Target, a DUF4399 domain-containing protein from an Acidobacteriota bacterium: MAGLVLVPALAVFGCGGGGGGMEAEPEMADEPMEEEAPAPTGPPRVFFVAPLDGDQISSDHDVEVEFGAENYMISAIPEGFDPEADEPRADMGHYHLGVDTGCLPAGEIIPEGQGWVHFGDGSNVFTLQVEPAAYELTVQIGDDLHRTQEGLCETISIEVADGI

Starting design, a 74-residue minibinder: QPRRRIYFIFPVGGGRLSVAIVYNSDGEVTVRVEYDDDDDDDDYDYTYHIDDNGSVVVRVSLAGMSFVFSLKLR

Co-folded model of the target and the binder:
Amino acid sequence: MAGLVLVPALAVFGCGGGGGGMEAEPEMADEPMEEEAPAPTGPPRVFFVAPLDGDQISSDHDVEVEFGAENYMISAIPEGFDPEADEPRADMGHYHLGVDTGCLPAGEIIPEGQGWVHFGDGSNVFTLQVEPAAYELTVQIGDDLHRTQEGLCETISIEVADGI
Amino acid sequence: QPRRRIYFIFPVGGGRLSVAIVYNSDGEVTVRVEYDDDDDDDDYDYTYHIDDNGSVVVRVSLAGMSFVFSLKLR
Repeated sequence: MAGLVLVPALAVFGCGGGGGGMEAEPEMADEPMEEEAPAPTGPPRVFFVAPLDGDQISSDHDVEVEFGAENYMISAIPEGFDPEADEPRADMGHYHLGVDTGCLPAGEIIPEGQGWVHFGDGSNVFTLQVEPAAYELTVQIGDDLHRTQEGLCETISIEVADGI
Repeated sequence: QPRRRIYFIFPVGGGRLSVAIVYNSDGEVTVRVEYDDDDDDDDYDYTYHIDDNGSVVVRVSLAGMSFVFSLKLR
């Protein structure tokens, strides 16, 4: 009775796989959960995808920069955000590049100067052209008010050189 | 005093924003900002200043957005 056996599996195999006559339910979890973004499951971090620590780049080439983040939401500053009146969103932020400047302590505001570049539009990819030299590049996340938090910074060292 | 130059090339709004900041060895600063997209009628504007720490700070206004770039001397 091979064909009939497939039918008795209908509730189990026929509909479960496709949603037929349900074994309606694992009984319990039939109410849909809210469609929230999953909570981060590990420590939040930010890092360079490119360049990498120790990279040597020919001065004939642009420096392609890409940032990445794990367990943290990257989001553009909301349009019309009023830094005098609005609260920064929790657990959301955007990238900042520091050129020859290191990580700022948690709770500080990333300045608009001092070698910092603000990617308030949520961008994570751009190009640099620089003189041959050694550079320290820092990526740090700040919230809608550019405020830093613990653990969301990485500094790398690269060299841009002639003749390589 | 050492010469420093940085050139940011930044894709935004379907175009390409280019920001050059140069500290010249005589202490003169050069800033150039260009935005290039297919429309040619984009409104953008920029200003710059030297902050209290000697950094050149460039602010660009483009399509209702504000962008900030800086170069630290050294």

The site comprised strand residues of the target, including Trp116 to Phe119 and Val125 to Gln129, and nearby loops bearing the acidic Asp100, Glu112, Asp121 and Glu131. The binder's first strand paired with the backbone of target Thr127 and Gln129, and its sixth with that of His118. All structures and binding outcomes described here were computed, and none was measured in an assay.

Each variant was built on the current lead, initially the starting design. For P11L against that design, predicted binding was a tie. Binder Pro11 had only grazed target Ser123, Val125 and Phe126, and leucine grazed Ser123 alone. So marginal a contact probably offered little to lose. The mutation was not kept.

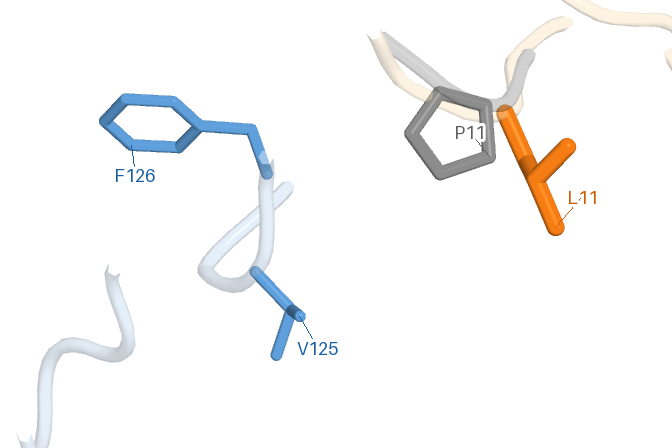
P11L near target Val125 and Phe126, with the old side chain gray, the new one orange and target residues blue. Dashes in these pictures mark polar contacts in a single prediction; the description keeps to bonds found in a majority of the models.

R3N/F69N rendered the binder less potent in the prediction and was set aside. Asn3 lost the salt bridge that arginine had made with target Glu131. Asn69 still lay against target Val117, but a small polar amide is a poorer partner for valine than a phenyl ring. Either change could have been responsible.

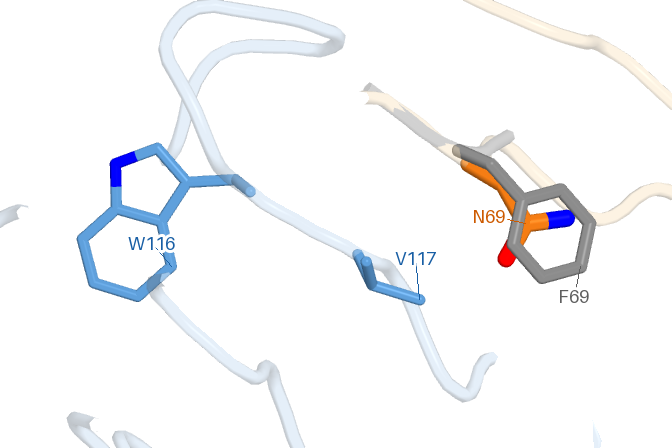
F69N with target Trp116 and Val117.

R4E was a predicted regression from the current lead. Binder Arg4 had formed a salt bridge with target Asp100, whereas glutamate merely brushed Glu131. Placing a negative charge near these two carboxylates was a likely cause, and arginine stayed.

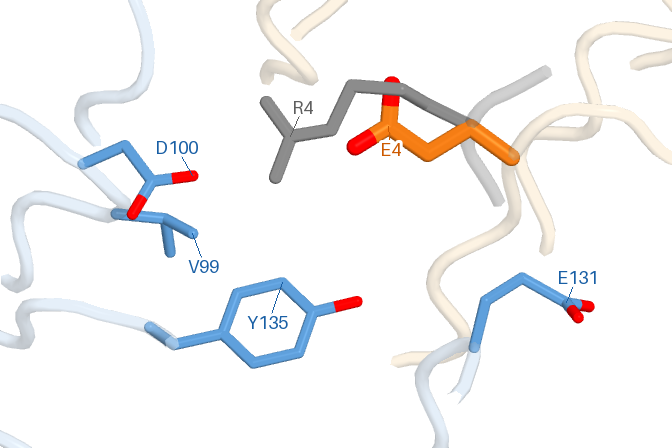
R4E with target Val99, Asp100, Glu131 and Tyr135.

Modelling F69Q suggested far poorer binding, and it was discarded. Binder Phe69 had rested on target Val117; with glutamine, no reliable bound arrangement emerged. Both amides tried here thus appeared in weaker designs, suggesting a need for a nonpolar side chain, although the contacts did not explain why this variant fell so much further.

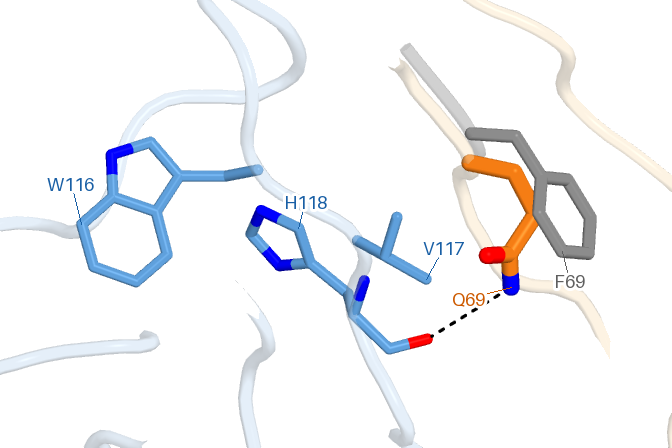
F69Q with target Trp116, Val117 and His118.

Between F67Y and the current lead, the predicted advantage went to the variant. Binder Phe67 had lain against target Asp121, and tyrosine preserved that contact while adding a hydrogen bond. A phenolic hydroxyl is a good donor to a carboxylate, which plausibly accounted for the gain. Binder Met65 also settled against Asp121 as Phe10 left it. This variant became the lead.

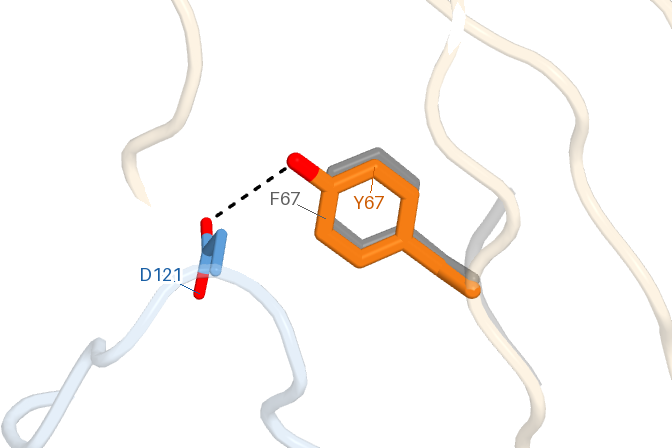
F67Y with target Asp121.

F10I made the binder more potent in the model and was carried forward. Like the phenylalanine it replaced, Ile10 packed against target Phe119 and Phe126, while binder Ser55 gained a contact with target Gly113. Isoleucine's branched side chain favors strand geometry and may have fitted the two rings better, but the contacts alone did not show why.

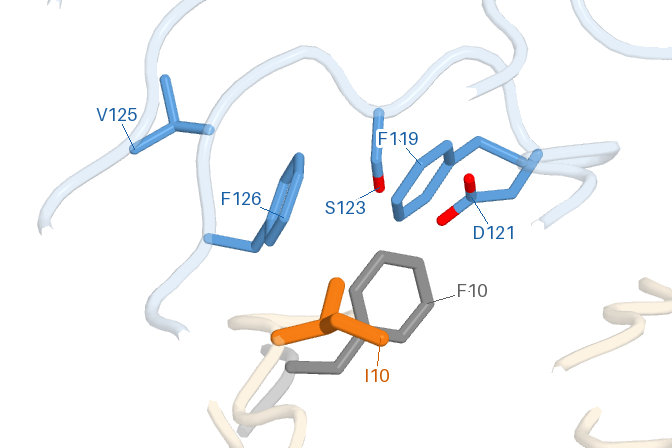
F10I with target Phe119, Asp121, Ser123, Val125 and Phe126.

V57K/V68H marked a large predicted regression, with no dependable model of the complex. In the lead, both valines lay against target Glu112, and Val68 also packed against His118 and paired with its backbone. Replacing two compact, strand-favoring residues with larger polar ones may have disturbed this pairing, though their effects could not be separated. Both valines were retained.

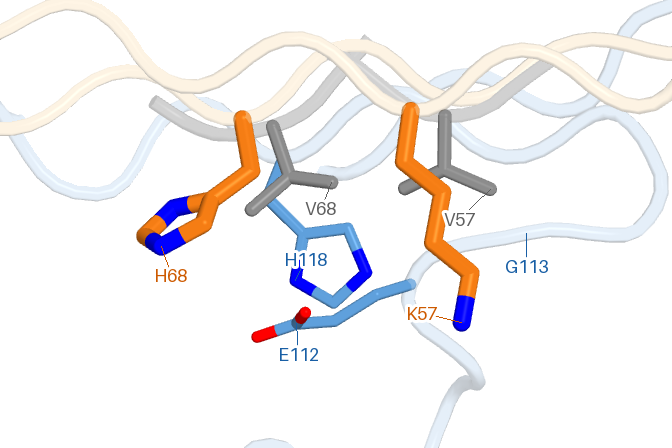
V57K/V68H with target Glu112, Gly113 and His118.

The calculation for Y67R suggested poorer binding. Arginine still packed against target Asp121 and replaced the tyrosine's hydrogen bond with a salt bridge. Complementary charge was evidently not enough: a rigid ring carrying a donor may have suited this spot better than a flexible, strongly hydrated side chain. Tyr67 remained.

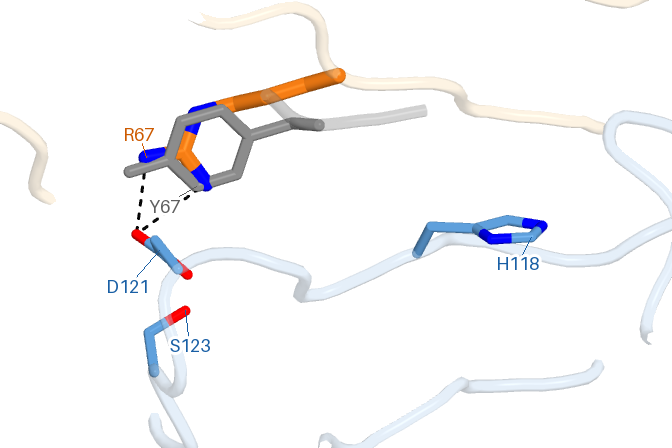
Y67R with target His118, Asp121 and Ser123.

Set against the current lead, V12Y tied in predicted binding and was not adopted. Binder Val12 had scarcely reached target Asp121, and tyrosine packed against it. Unlike Tyr67, it made no hydrogen bond there, which may be why the extra contact brought no benefit.

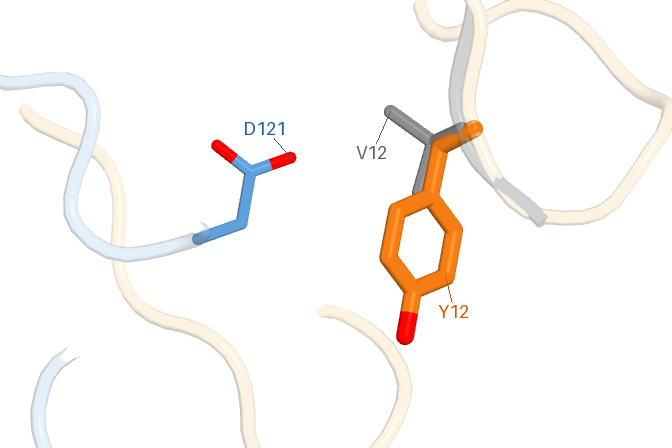
V12Y with target Asp121.

V22T left the binder neither more nor less potent in the prediction. Neither residue, on the binder's second strand, made lasting contact with the target, and the two are similar in shape. The lead was unchanged.

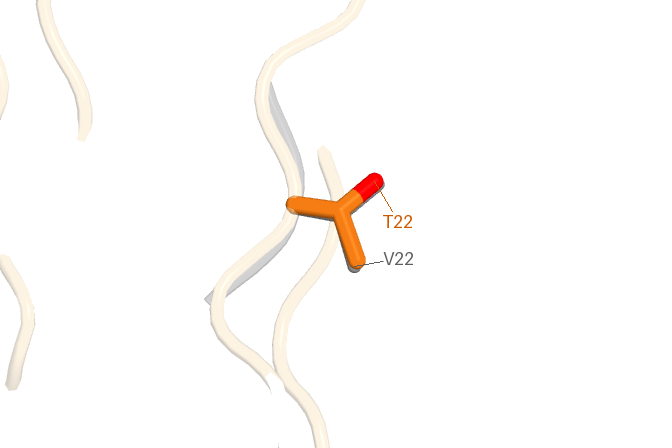
V22T, with no target residue close enough to be drawn.

Y7R/S25P was a predicted improvement and became the lead. Arg7 kept the tyrosine's backbone pairing and packing with target Gln129 and added a further hydrogen bond to it, as befits a long side chain rich in donors. Binder position 25, in a loop, stayed clear of the target. The new bond was the more visible explanation, but proline might also have helped by stiffening the loop.

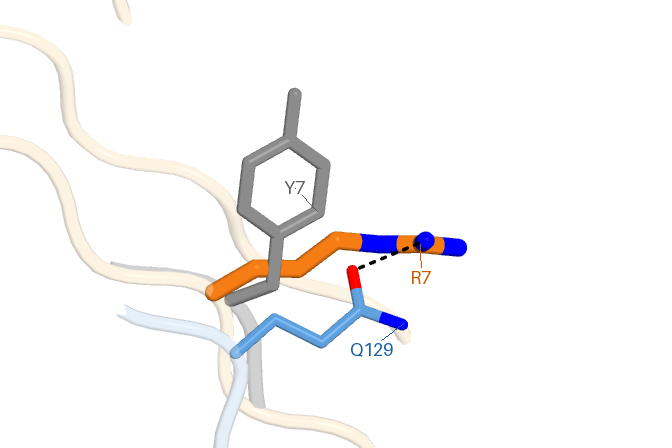
Y7R with target Gln129.

Modelling A63W suggested unchanged binding. Neither alanine nor tryptophan in this binder loop held a steady contact with the target, so the large ring apparently found nothing to bind. It was not kept.

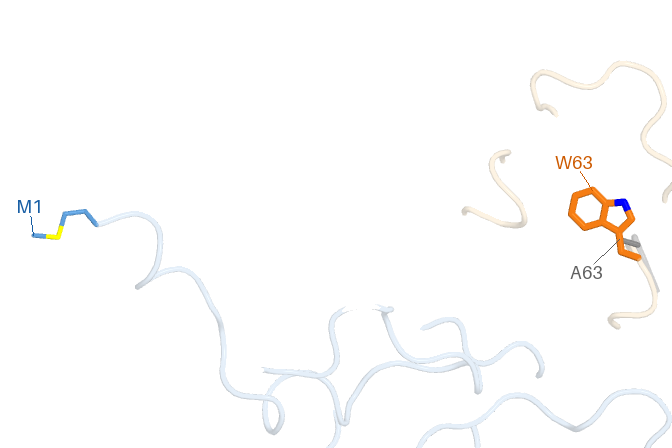
A63W with target Met1.

When R7Q/K72I was compared with the current lead, the predicted advantage stayed with the lead. Gln7 retained backbone pairing and packing with target Gln129 but lost the extra hydrogen bond. Ile72 still touched target Gln114 and Gly115 but lacked the lysine's hydrogen bond to the Asp100 backbone. Each mutation removed a polar link, and either could have mattered.

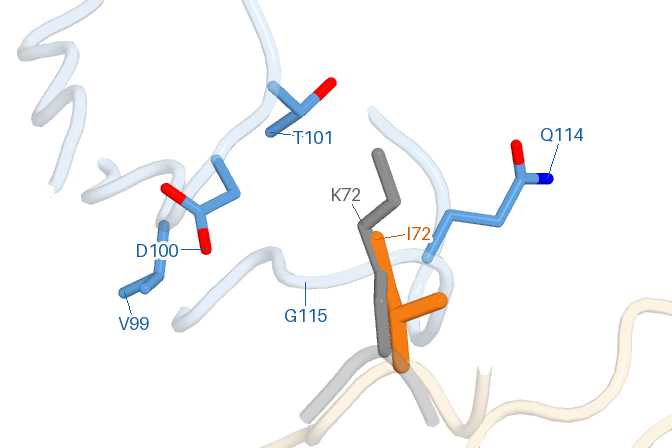
K72I with target Val99, Asp100, Thr101, Gln114 and Gly115.

I9H/S70A rendered the binder far less potent in the model and was dropped. His9 kept the backbone pairing with target Thr127 but lost the isoleucine's packing on Thr127 and Gln129. Binder Ser70 had hydrogen-bonded to the backbone of target Gln114 and Gly115; alanine, lacking a hydroxyl, paired through its own backbone with Gly115 and Trp116. Binder Ile6 also lost contact with target Val99 and Leu128, and Arg4 with Asp100. The first strand seemed to have loosened, but neither mutation could be singled out.

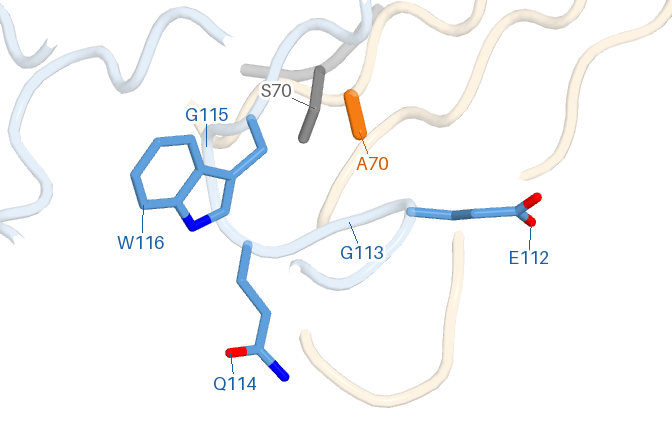
S70A with target Glu112, Gly113, Gln114, Gly115 and Trp116.

D38P brought no predicted change from the current lead and was not retained. This binder loop position had no steady target contact with either residue, consistent with its tolerating both the lost charge and the stiffer backbone.

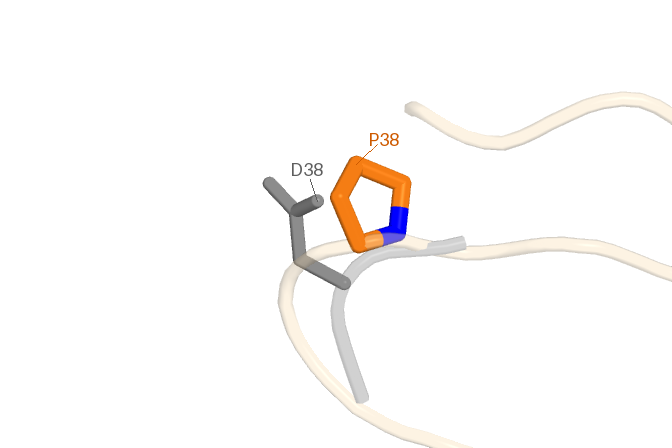
D38P, with no target residue near enough to be shown.

The calculation for D42I/V68M likewise suggested unchanged binding. Binder loop position 42 stayed off the target, while Met68 reproduced the valine's packing on target Glu112 and His118 and its backbone pairing with His118. Position 68 therefore seemed able to accept a longer nonpolar side chain. Binder Arg74 gained a salt bridge to target Asp100 without net benefit, and the lead stood.

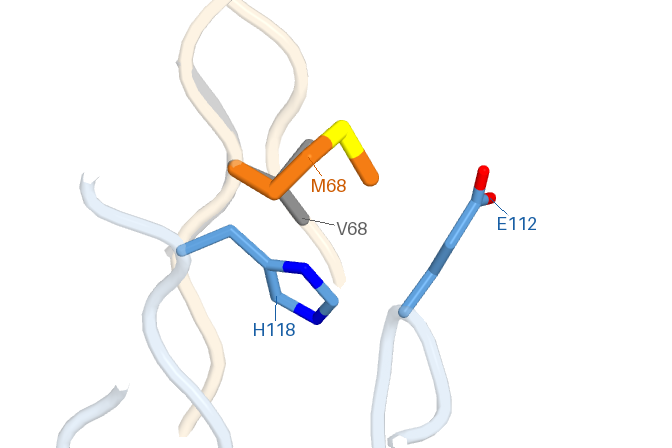
V68M with target Glu112 and His118.

For K72P against the current lead, predicted binding favored the lead. Proline touched only target Gly115, losing the lysine's contact with Gln114 and its hydrogen bond to the Asp100 backbone. That bond had also been absent from the weaker variant carrying Ile72, which supported a role for it, although proline may additionally have distorted the strand. Lys72 stayed.

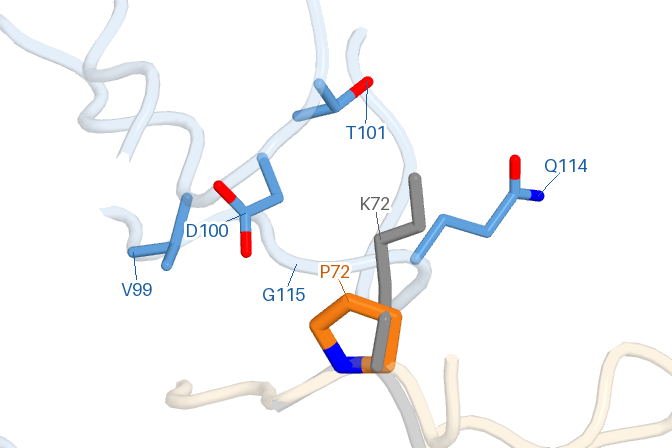
K72P with target Val99, Asp100, Thr101, Gln114 and Gly115.

R3L made the binder neither more nor less potent in the prediction and was not adopted. By this stage binder Arg3 only brushed target Glu131, and leucine packed against Tyr135 instead. Among other shifts, the salt bridge from binder Arg4 to target Asp100 disappeared at no net cost, hinting that R4E had suffered more from the added acid than from the lost bridge.

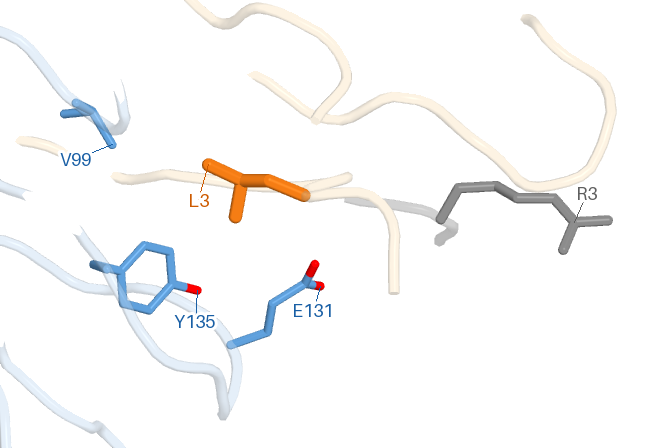
R3L with target Val99, Glu131 and Tyr135, the old binder laid onto the new pose.

S18D/S66R was a predicted improvement on the current lead and replaced it. Binder position 18 made no steady target contact before or after. Ser66 had made none either, but Arg66 packed against target Phe81, hydrogen-bonded to its backbone and formed a backbone pairing with Gly120. Arginine's length and flat guanidinium group suit such a reach to an aromatic loop residue. These contacts were the likelier source of the gain, though the mutations were not tested separately.

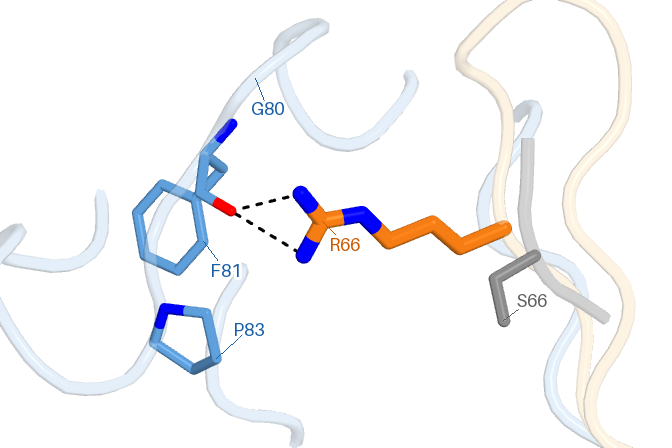
S66R with target Gly80, Phe81 and Pro83.

This variant was the best overall, carrying Y7R/F10I/S18D/S25P/S66R/F67Y. It was predicted to bind far better than the starting design, with a confidently modelled interface.

Final design: QPRRRIRFIIPVGGGRLDVAIVYNPDGEVTVRVEYDDDDDDDDYDYTYHIDDNGSVVVRVSLAGMRYVFSLKLR

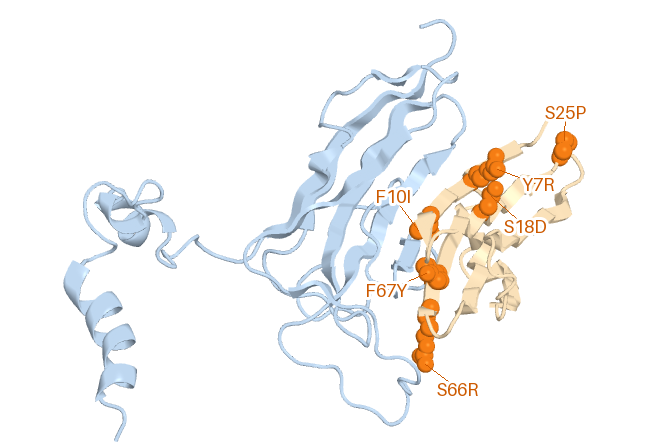
The final complex, with the target pale blue, the binder pale orange and the side chains that differ from the start as orange spheres.

The predictions favored a binder that paired two strands with the target's backbone: positions 7 and 9 with target Gln129 and Thr127, and positions 66 and 68 with Gly120 and His118. Nonpolar side chains supported this pairing. Binder Ile6 lay on target Leu128 and Val130, Phe8 on Val117, Phe126 and Leu128, Ile10 on Phe119 and Phe126, and Phe69 on Val117, with valine or methionine at 68 against Glu112 and His118.

Around this core, the models favored well-placed hydrogen-bond donors: binder Tyr67 for target Asp121, Lys72 for the Asp100 backbone and, on the evidence of paired mutations, Arg7 for Gln129 and Arg66 for Phe81. Binder Arg5 and Arg59 formed salt bridges with target Glu131 and Glu112, but were never varied.

The predictions argued against an amide at binder position 69, glutamate at 4, arginine in place of Tyr67 and proline at 72, and strongly against the combinations V57K/V68H and I9H/S70A. Added bulk at peripheral positions 11, 12 and 63 brought no predicted benefit.